# Nanobody substitutions against the epoxyqueuosine reductase QueH

The target was QueH, a bacterial epoxyqueuosine reductase that completes the synthesis of the tRNA nucleoside queuosine. The site comprised the exposed edge of a β-sheet and the helices on either side of it.

Target sequence: MKEKLLLHSCCGPCSTACIERLFPDYEITVFYYNPCITDTEEYMKRRESQIRFIEAMNRQHEAPEDRIRFADGDRDTEEYFRRVRGLEQEPEGGARCTVCFRQRLEESARYAKEHGFPLFTTTLTVSPHKDYPLISGIGKDIARETEGVEFLDIDFKKKAGFQRSVALSKEYGLYRQNFCGCEFSRRV

Starting nanobody (VHH) sequence: QVQLQESGGGLVQPGGSLRLSCAASGGNFSFMSMSWVRQAPGEGREWVSSIDGSGKFTFYADSVKGRFTIARDNVKNTLYLLMDSLKSDDTAVYYCAKTTLIIGLGGFEHWGQGTQVTVSS

Folding the sequences together gives this model.
Amino acid sequence: MKEKLLLHSCCGPCSTACIERLFPDYEITVFYYNPCITDTEEYMKRRESQIRFIEAMNRQHEAPEDRIRFADGDRDTEEYFRRVRGLEQEPEGGARCTVCFRQRLEESARYAKEHGFPLFTTTLTVSPHKDYPLISGIGKDIARETEGVEFLDIDFKKKAGFQRSVALSKEYGLYRQNFCGCEFSRRV
Amino acid sequence: QVQLQESGGGLVQPGGSLRLSCAASGGNFSFMSMSWVRQAPGEGREWVSSIDGSGKFTFYADSVKGRFTIARDNVKNTLYLLMDSLKSDDTAVYYCAKTTLIIGLGGFEHWGQGTQVTVSS
Repeated sequence: MKEKLLLHSCCGPCSTACIERLFPDYEITVFYYNPCITDTEEYMKRRESQIRFIEAMNRQHEAPEDRIRFADGDRDTEEYFRRVRGLEQEPEGGARCTVCFRQRLEESARYAKEHGFPLFTTTLTVSPHKDYPLISGIGKDIARETEGVEFLDIDFKKKAGFQRSVALSKEYGLYRQNFCGCEFSRRV
Repeated sequence: QVQLQESGGGLVQPGGSLRLSCAASGGNFSFMSMSWVRQAPGEGREWVSSIDGSGKFTFYADSVKGRFTIARDNVKNTLYLLMDSLKSDDTAVYYCAKTTLIIGLGGFEHWGQGTQVTVSS
């Protein structure tokens, strides 16, 4: 019997390899929560890619314990702006991104507790540009503060996770973005 | 907080049609995934249909697939359920709800007050 897991997803392509790796052991609910993607069209494109991948996986696996679910998190863009006020000039990977990771992982843990998930993790660690120790530390801190919810500490970059995510994205024809989605990361 | 108000219920004959509406206020409707859920007398709540915020993705319970259509108007902040080929088994109070879980069951966070649909000969 598979254990229930909430998987925070930053985008469909990133989630592909993560889902493939987790699928044998976990009953997965993908949680799409990305308030930092402030451009509505980009937000909707990434969300569409996520849903399409989940539907494709579910068509291939009909057992109830293999069903992948999709949970649509709140937009929360105004809260994102409030949290990152004063950090707009920070470089990508700096203090603004730390705040962004924390906001997403906090909401993931809150959702997990409210909806009966004993475990949560995130696709954020699949990206070669994101700091796994930082993300892992944030996730563990939040889990310590969230009764009944544990953080599943996985570095999805391992075992060529990013390369696998690119290959799967091509196989399933998923929209692939060329930036993190944060408007402040495009600063010139 | 979002406020939800259903309307459009009534009495119909088997094979008839109804359109239910759910007016939303006090929230950011276009980014909310929405569901219709029904409850027949003496029974638990049964999920009927869901739609994502964009309206591109719709999902149906097997019991209503092909007969019911979920839709939304993000300009008017209104959710719809078009019900065709109604059967006596469709008799229930119909609720609209904000949901987080659009693939899968559950995740309902806010509910309307419900509208009665009665299918009787």

Residues are numbered sequentially along each chain, with no antibody numbering scheme. All structures and binding effects here were computed and would need confirming by experiment.

In the starting model, the nanobody's CDR3 ran along the target strand from R69 to D72, while CDR2 faced the target helix carrying R47, E48 and I51. Each mutant was made from, and compared with, the best design up to that point, called the working design.

## F59Q, G104N and E109L

Binder F59 in CDR2 grazed target I51 and E55, and G104 in CDR3 grazed target R67 and R69. Binder E109, also in CDR3, sat near the like charges of target D74 and E114. With all three replaced, predicted binding deteriorated sharply, and the starting design was retained. The mutant could not be placed reliably on the target. Any relief of charge repulsion was apparently outweighed, although no single substitution could be blamed.

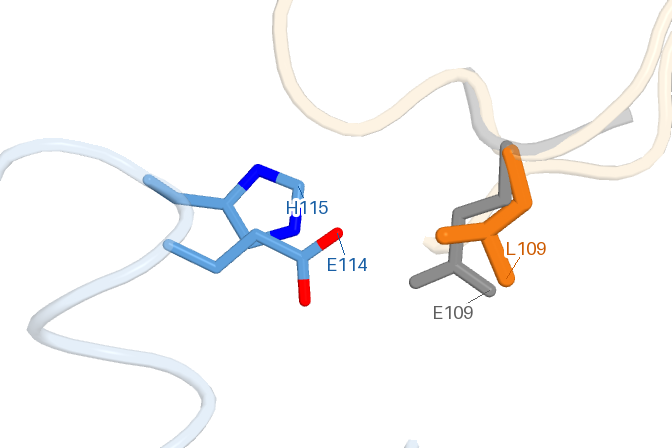
E109L overlaid on the earlier pose near target E114 and H115, with the old side chain gray, the new one orange and target residues blue. In every panel, a dashed line is a polar contact in that particular model; a bond that most other predictions lack is treated as absent in the text.

## T100I

In CDR3, T100 made a backbone hydrogen bond to the backbone of target D72, and both hydrogen-bonded to and rested against target Y111. Isoleucine was flagged for a predicted loss of affinity and was not kept. No dependable binding geometry emerged. Isoleucine shares threonine's β-branching but is larger and has no hydroxyl, which suggested that size or polarity mattered beside Y111.

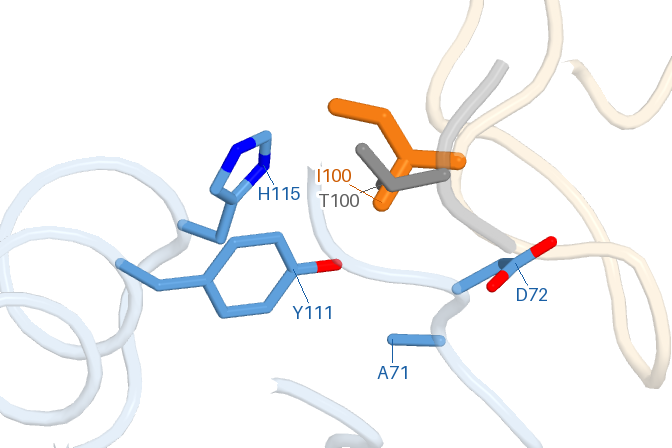
T100I with target A71, D72, Y111 and H115.

## T100R

The same threonine, lying against target D72 and Y111, was changed to arginine. Computed affinity was reduced, so T100 stayed. The model left the new contacts uncertain. Arginine can donate hydrogen bonds, but its long, charged side chain probably could not reproduce threonine's close fit against the ring.

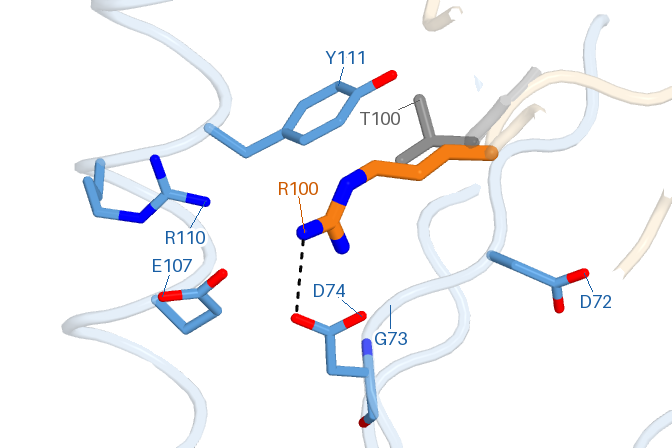
T100R with target D72, D74, E107, R110 and Y111.

## K98Y

K98, at the base of CDR3, formed a salt bridge with target D74. Tyrosine was predicted to be strongly destabilizing for binding and was dropped. The complex had no well-defined arrangement. A neutral ring cannot make that salt bridge, and its rigid bulk may also have disturbed the foot of the loop.

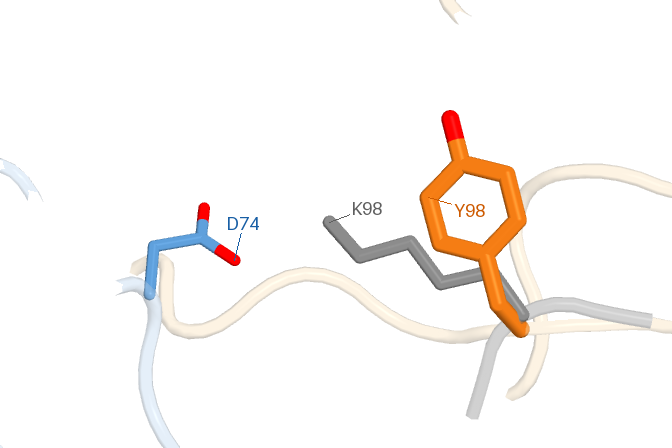
K98Y overlaid on the earlier pose beside target D74.

## S33R

S33 in CDR1 hydrogen-bonded to target D72. Arginine here greatly weakened the modelled interaction, and the working design was unchanged. There was no trustworthy pose to inspect. A plausible explanation was that a long, positive side chain crowded the space and was repelled by nearby target R47.

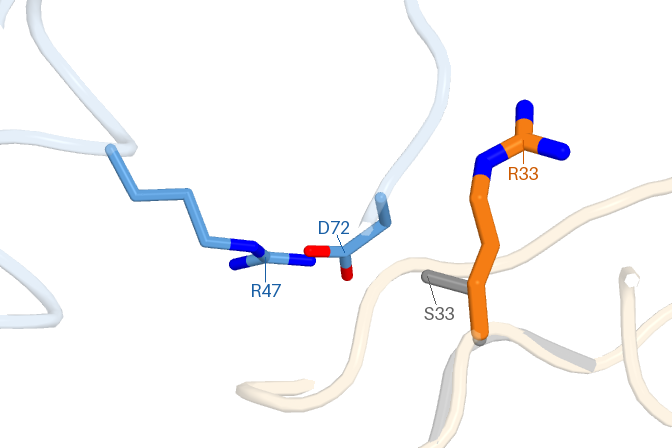
S33R overlaid on the earlier pose near target R47 and D72.

## L101I

L101 lay against target A71, in the stretch of CDR3 that followed the sheet edge. With isoleucine, predicted binding improved, and L101I entered the working design.

I101 touched target R69 as well as A71. Elsewhere, binder L105 gained a backbone hydrogen bond to R69, and binder E109 no longer sat close to target D74. β-branched residues favor an extended backbone, so isoleucine may have helped the loop lie along the target strand.

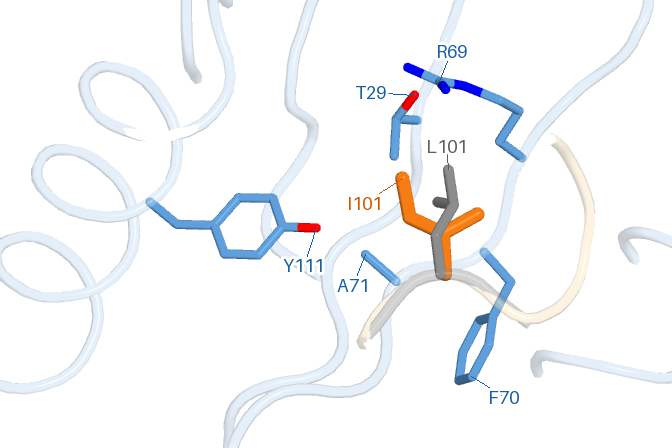
L101I with target T29, R69, F70, A71 and Y111.

## S33N

Binder S33, the hydrogen-bond partner of target D72, was next replaced by asparagine. The calculation indicated an affinity gain, and S33N was carried forward. N33 hydrogen-bonded to both D72 and target R47. A compact, neutral amide can donate to a carboxylate and accept from an arginine, which probably suited this mixed-charge spot better than either the shorter serine or the long, positive arginine.

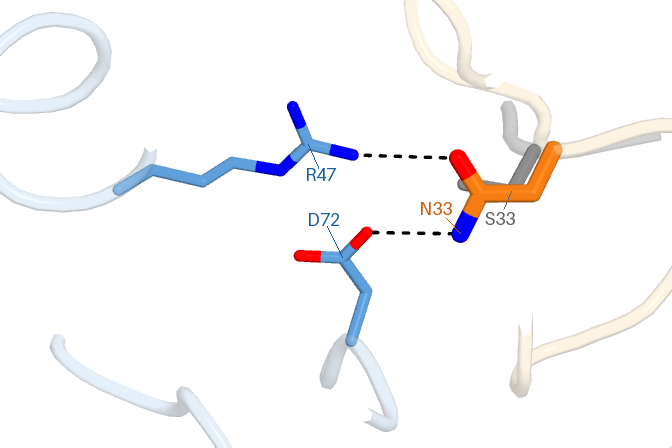
S33N with target R47 and D72.

## I101W, I102W and I103F

Three consecutive CDR3 isoleucines became aromatic. I101 contacted target A71, while I102 and I103 both lay against target F70 and hydrogen-bonded to it backbone to backbone. I103 also reached target I54 and R69. Predicted affinity was greatly reduced, and the isoleucines stayed. No convincing complex was obtained. The added bulk may have held the two backbones apart, but the individual effects could not be separated.

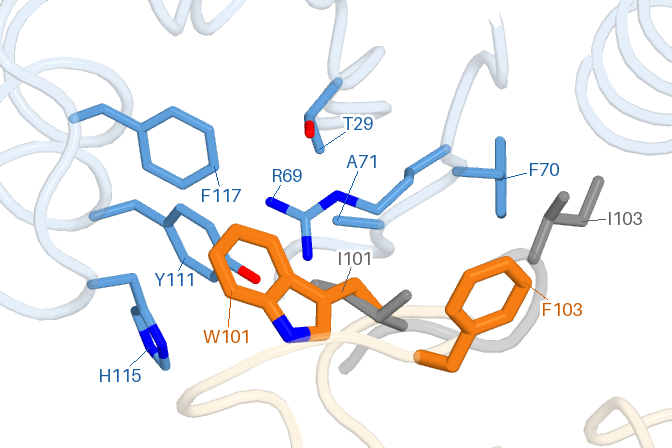
I103F and I101W overlaid on the earlier pose, with target R69, F70, A71, Y111, H115 and F117.

## F57Y

F57 in CDR2 leaned on the target helix at E48, I51 and R52. The computed verdict on tyrosine was stabilizing, and F57Y joined L101I and S33N in the working design.

Y57 kept only the contact with I51. The salt bridge from binder K98 to target D74, which had lapsed, reappeared, while binder F59 and I103 lost contact with target E55 and R69, respectively. A hydroxyl might suit this charged helix surface, but the contacts did not clearly explain the gain.

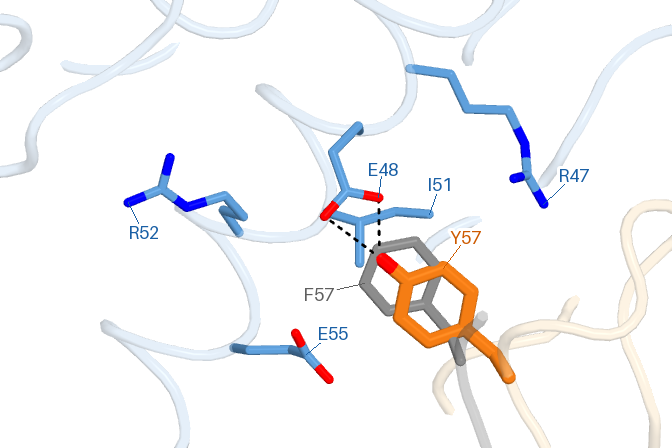
F57Y with target R47, E48, I51, R52 and E55.

## F31I, K56H and I103V

F31 in CDR1 rested on target Y43 and R75, and K56 in CDR2 formed a salt bridge with target E48. I103 in CDR3 nestled against target I51, I54 and F70. Together, the substitutions were predicted to weaken the interaction severely, and none was kept.

Neither I31 nor H56 held a consistent contact. V103 retained its packing and backbone bond with F70 but no longer reached the two isoleucines. Binder Y57 moved from target I51 to M44, and the bridge from binder K98 to target D74 disappeared. Losses across all three loops probably added up, in unknown proportions.

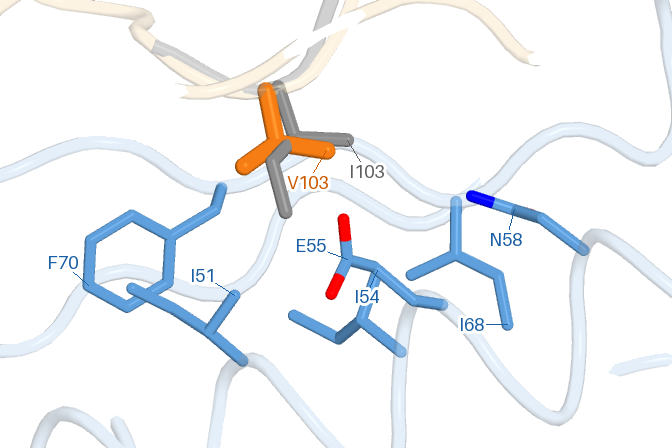
I103V with target I51, I54, E55, N58, I68 and F70.

## L105D

L105 in CDR3 hydrogen-bonded to target R69 through its backbone. With aspartate, predicted binding held steady, and the working design kept leucine. The bond survived, as might be expected of one that did not use the side chain. New contacts elsewhere, including a salt bridge from framework D62 to target R67, may have balanced those lost by binder F31, K98 and I103.

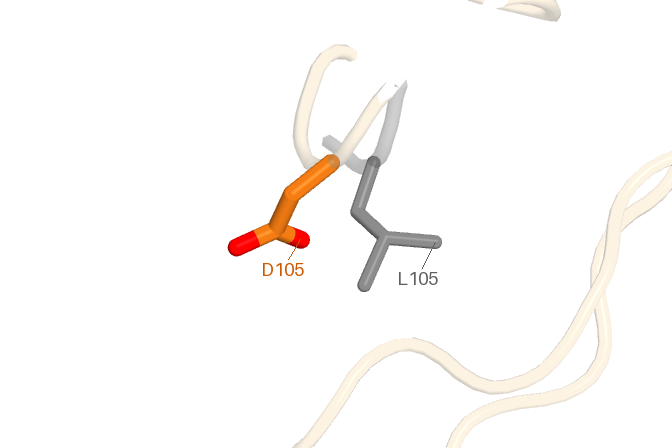
L105D, with no target residue near enough to be drawn.

## G107M

G107 in CDR3 only brushed target Y111 and H115. Methionine was flagged for a computed affinity loss and was set aside. M107 did pack against target H115 and F117, while binder I103 traded its contact with target I51 for one with R69. The extra packing may not have repaid the loss of glycine's backbone freedom.

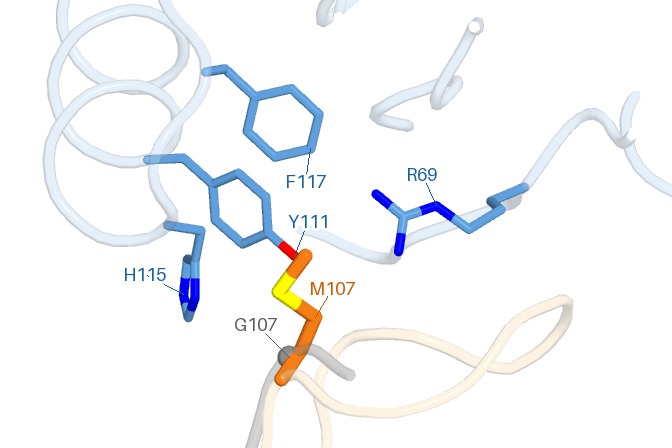
G107M with target R69, Y111, H115 and F117.

## G107N

The same glycine beside target Y111 and H115 was changed to asparagine. Expected affinity was much reduced, and G107 remained. N107 hydrogen-bonded to the backbone of H115, but binder F31 lost contact with target R75, and binder K98 lost its salt bridge. Since a nonpolar and a polar replacement both added contacts yet fared worse, the loop probably depended on glycine's small size or flexibility.

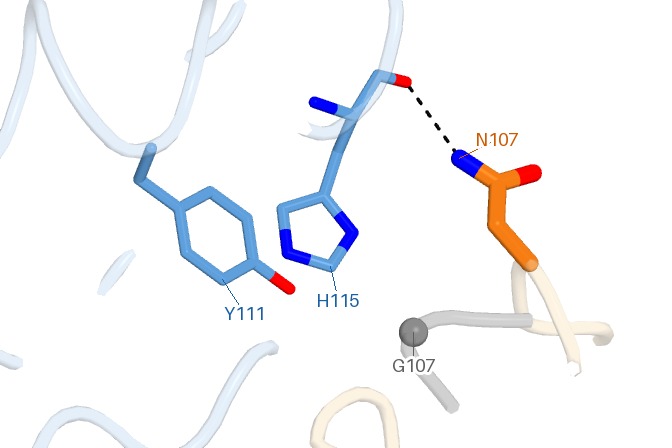
G107N with target Y111 and H115.

## K98Y, T100S and F108N

Within CDR3, K98 paired with target D74, T100 engaged target D72 and Y111, and F108 made glancing contact with target H115. The combination was computed to be highly destabilizing for binding and was discarded. Its placement on the target was unresolved. K98Y had been very unfavorable alone and could have accounted for the result, so little could be inferred about T100S or F108N.

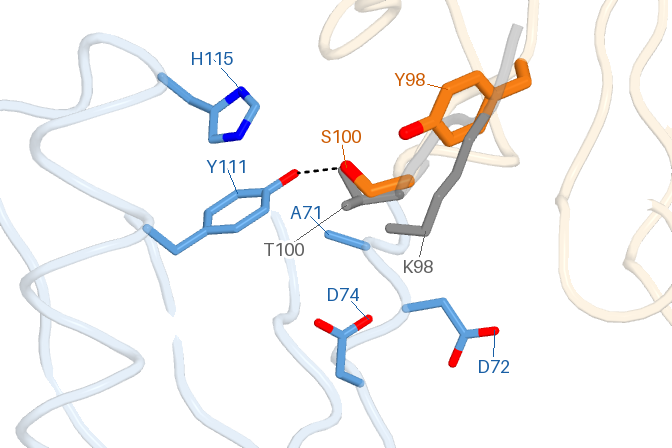
T100S and K98Y with target A71, D72, D74, Y111 and H115.

## I103E

Binder I103 covered the hydrophobic patch of target I51, I54 and F70, and paired with the F70 backbone. Glutamate greatly weakened the predicted interaction and was not kept. The nanobody shifted, and E103 formed a salt bridge with target R67 in place of the old contacts. Burying a carboxylate against nonpolar side chains is costly, which likely drove the residue off the patch.

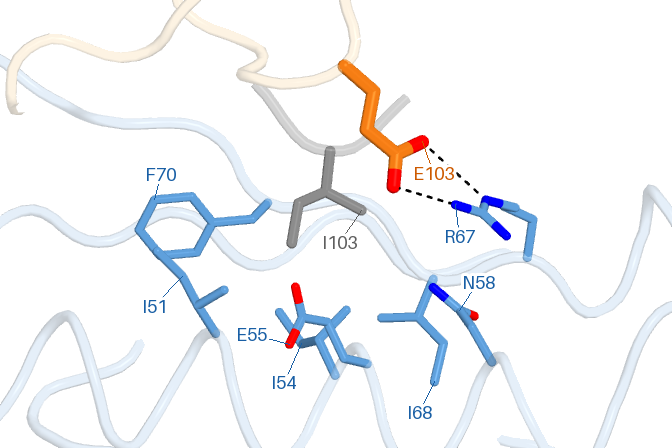
I103E with target I51, I54, R67, I68 and F70.

## D52A

D52 in CDR2 made a salt bridge with target R47. With alanine, modelled binding deteriorated steeply, so the aspartate stayed. The mutant had no reliable bound position. Because alanine removes the carboxylate without adding bulk, the result suggested that this charge pair was an important anchor.

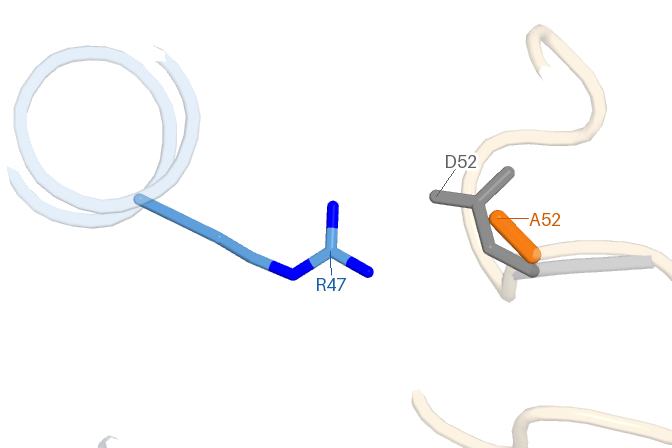
D52A overlaid on the earlier pose beside target R47.

## F108Y

F108 in CDR3 lay at the rim of the interface, just touching target H115. Tyrosine registered as making little difference to predicted affinity and was not adopted. Y108 touched H115 just as lightly, so the added hydroxyl apparently found no partner on the target.

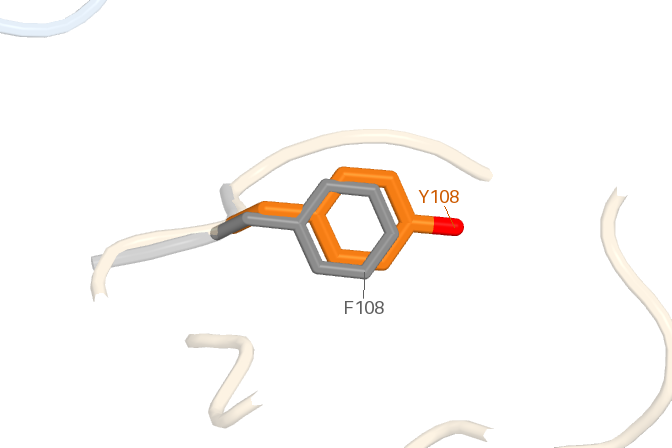
F108Y, with no target residue within drawing range.

## S54T, L105D and F108Y

S54 in CDR2 skimmed target M44. In CDR3, L105 made its backbone bond to target R69, and F108 skimmed target H115. Together, the substitutions strengthened the predicted interaction, and all three entered the working design.

The new residues made the same contacts as the old ones. Elsewhere, binder F59 settled against target E55, and framework D62 formed a salt bridge with target R67. Binder F31, K98 and I103 lost their contacts with target R75, D74 and I51, respectively. Much the same rearrangement had accompanied L105D alone, so it did not explain the gain. L105D and F108Y had each been neutral, but S54T was never tested alone, and the benefit could be assigned only to the combination.

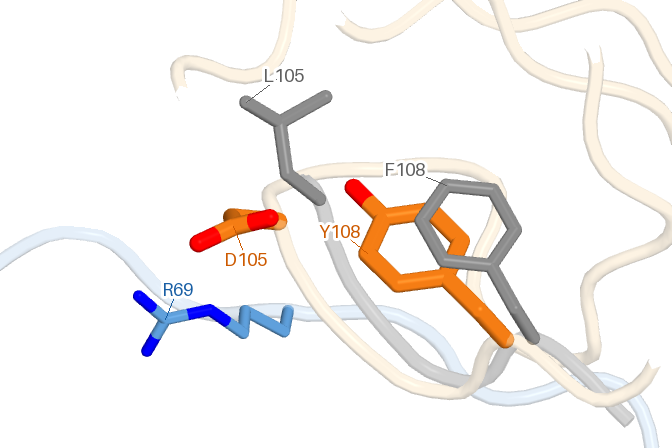
L105D and F108Y with target R69.

## The final design

The last working design was the best overall. It carried S33N, S54T, F57Y, L101I, L105D and F108Y, and was predicted to bind far better than the start, with a confidently modelled interface.

Final sequence: QVQLQESGGGLVQPGGSLRLSCAASGGNFSFMNMSWVRQAPGEGREWVSSIDGTGKYTFYADSVKGRFTIARDNVKNTLYLLMDSLKSDDTAVYYCAKTTIIIGDGGYEHWGQGTQVTVSS

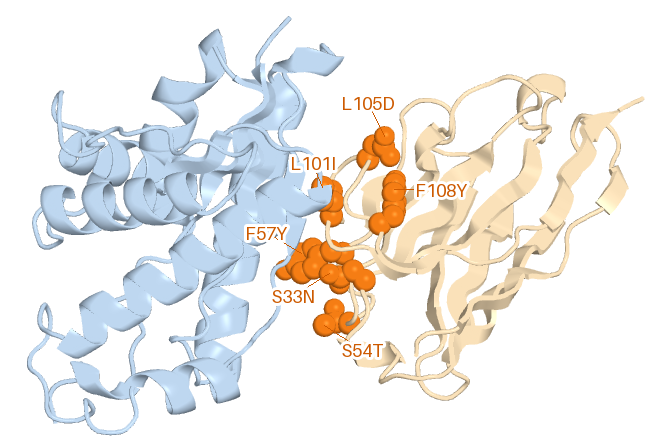
The whole final complex, with the target pale blue, the binder pale orange and side chains that differ from the start shown as orange spheres.

## What the predictions favored against QueH

The core of the interface was binder residues 100 to 103, paired with the target's sheet edge through backbone hydrogen bonds to F70 and D72. The predictions favored β-branched side chains here: threonine at 100 to hydrogen-bond with target Y111, and isoleucines at 101 to 103. Position 103 appeared to need a nonpolar side chain that reached target I54 as well as F70.

Around that core, the models favored an acid at binder position 52 opposite target R47, a compact amide at 33 beside target D72, and tyrosine at 57. In the final model, that tyrosine lay on target I51 and hydrogen-bonded to target E48. Binder K56 and D62 added salt bridges to target E48 and R67, though neither was tested alone. Binder positions 105 and 108 tolerated the substitutions tried.

The predictions disfavored arginine at binder position 33, larger residues at 100, a negative charge at 103 and a run of aromatics across 101 to 103. They also disfavored tyrosine at 98, even though the final design did without that lysine's salt bridge. Position 107 was best left as glycine, since both replacements gained target contacts and still lowered predicted affinity.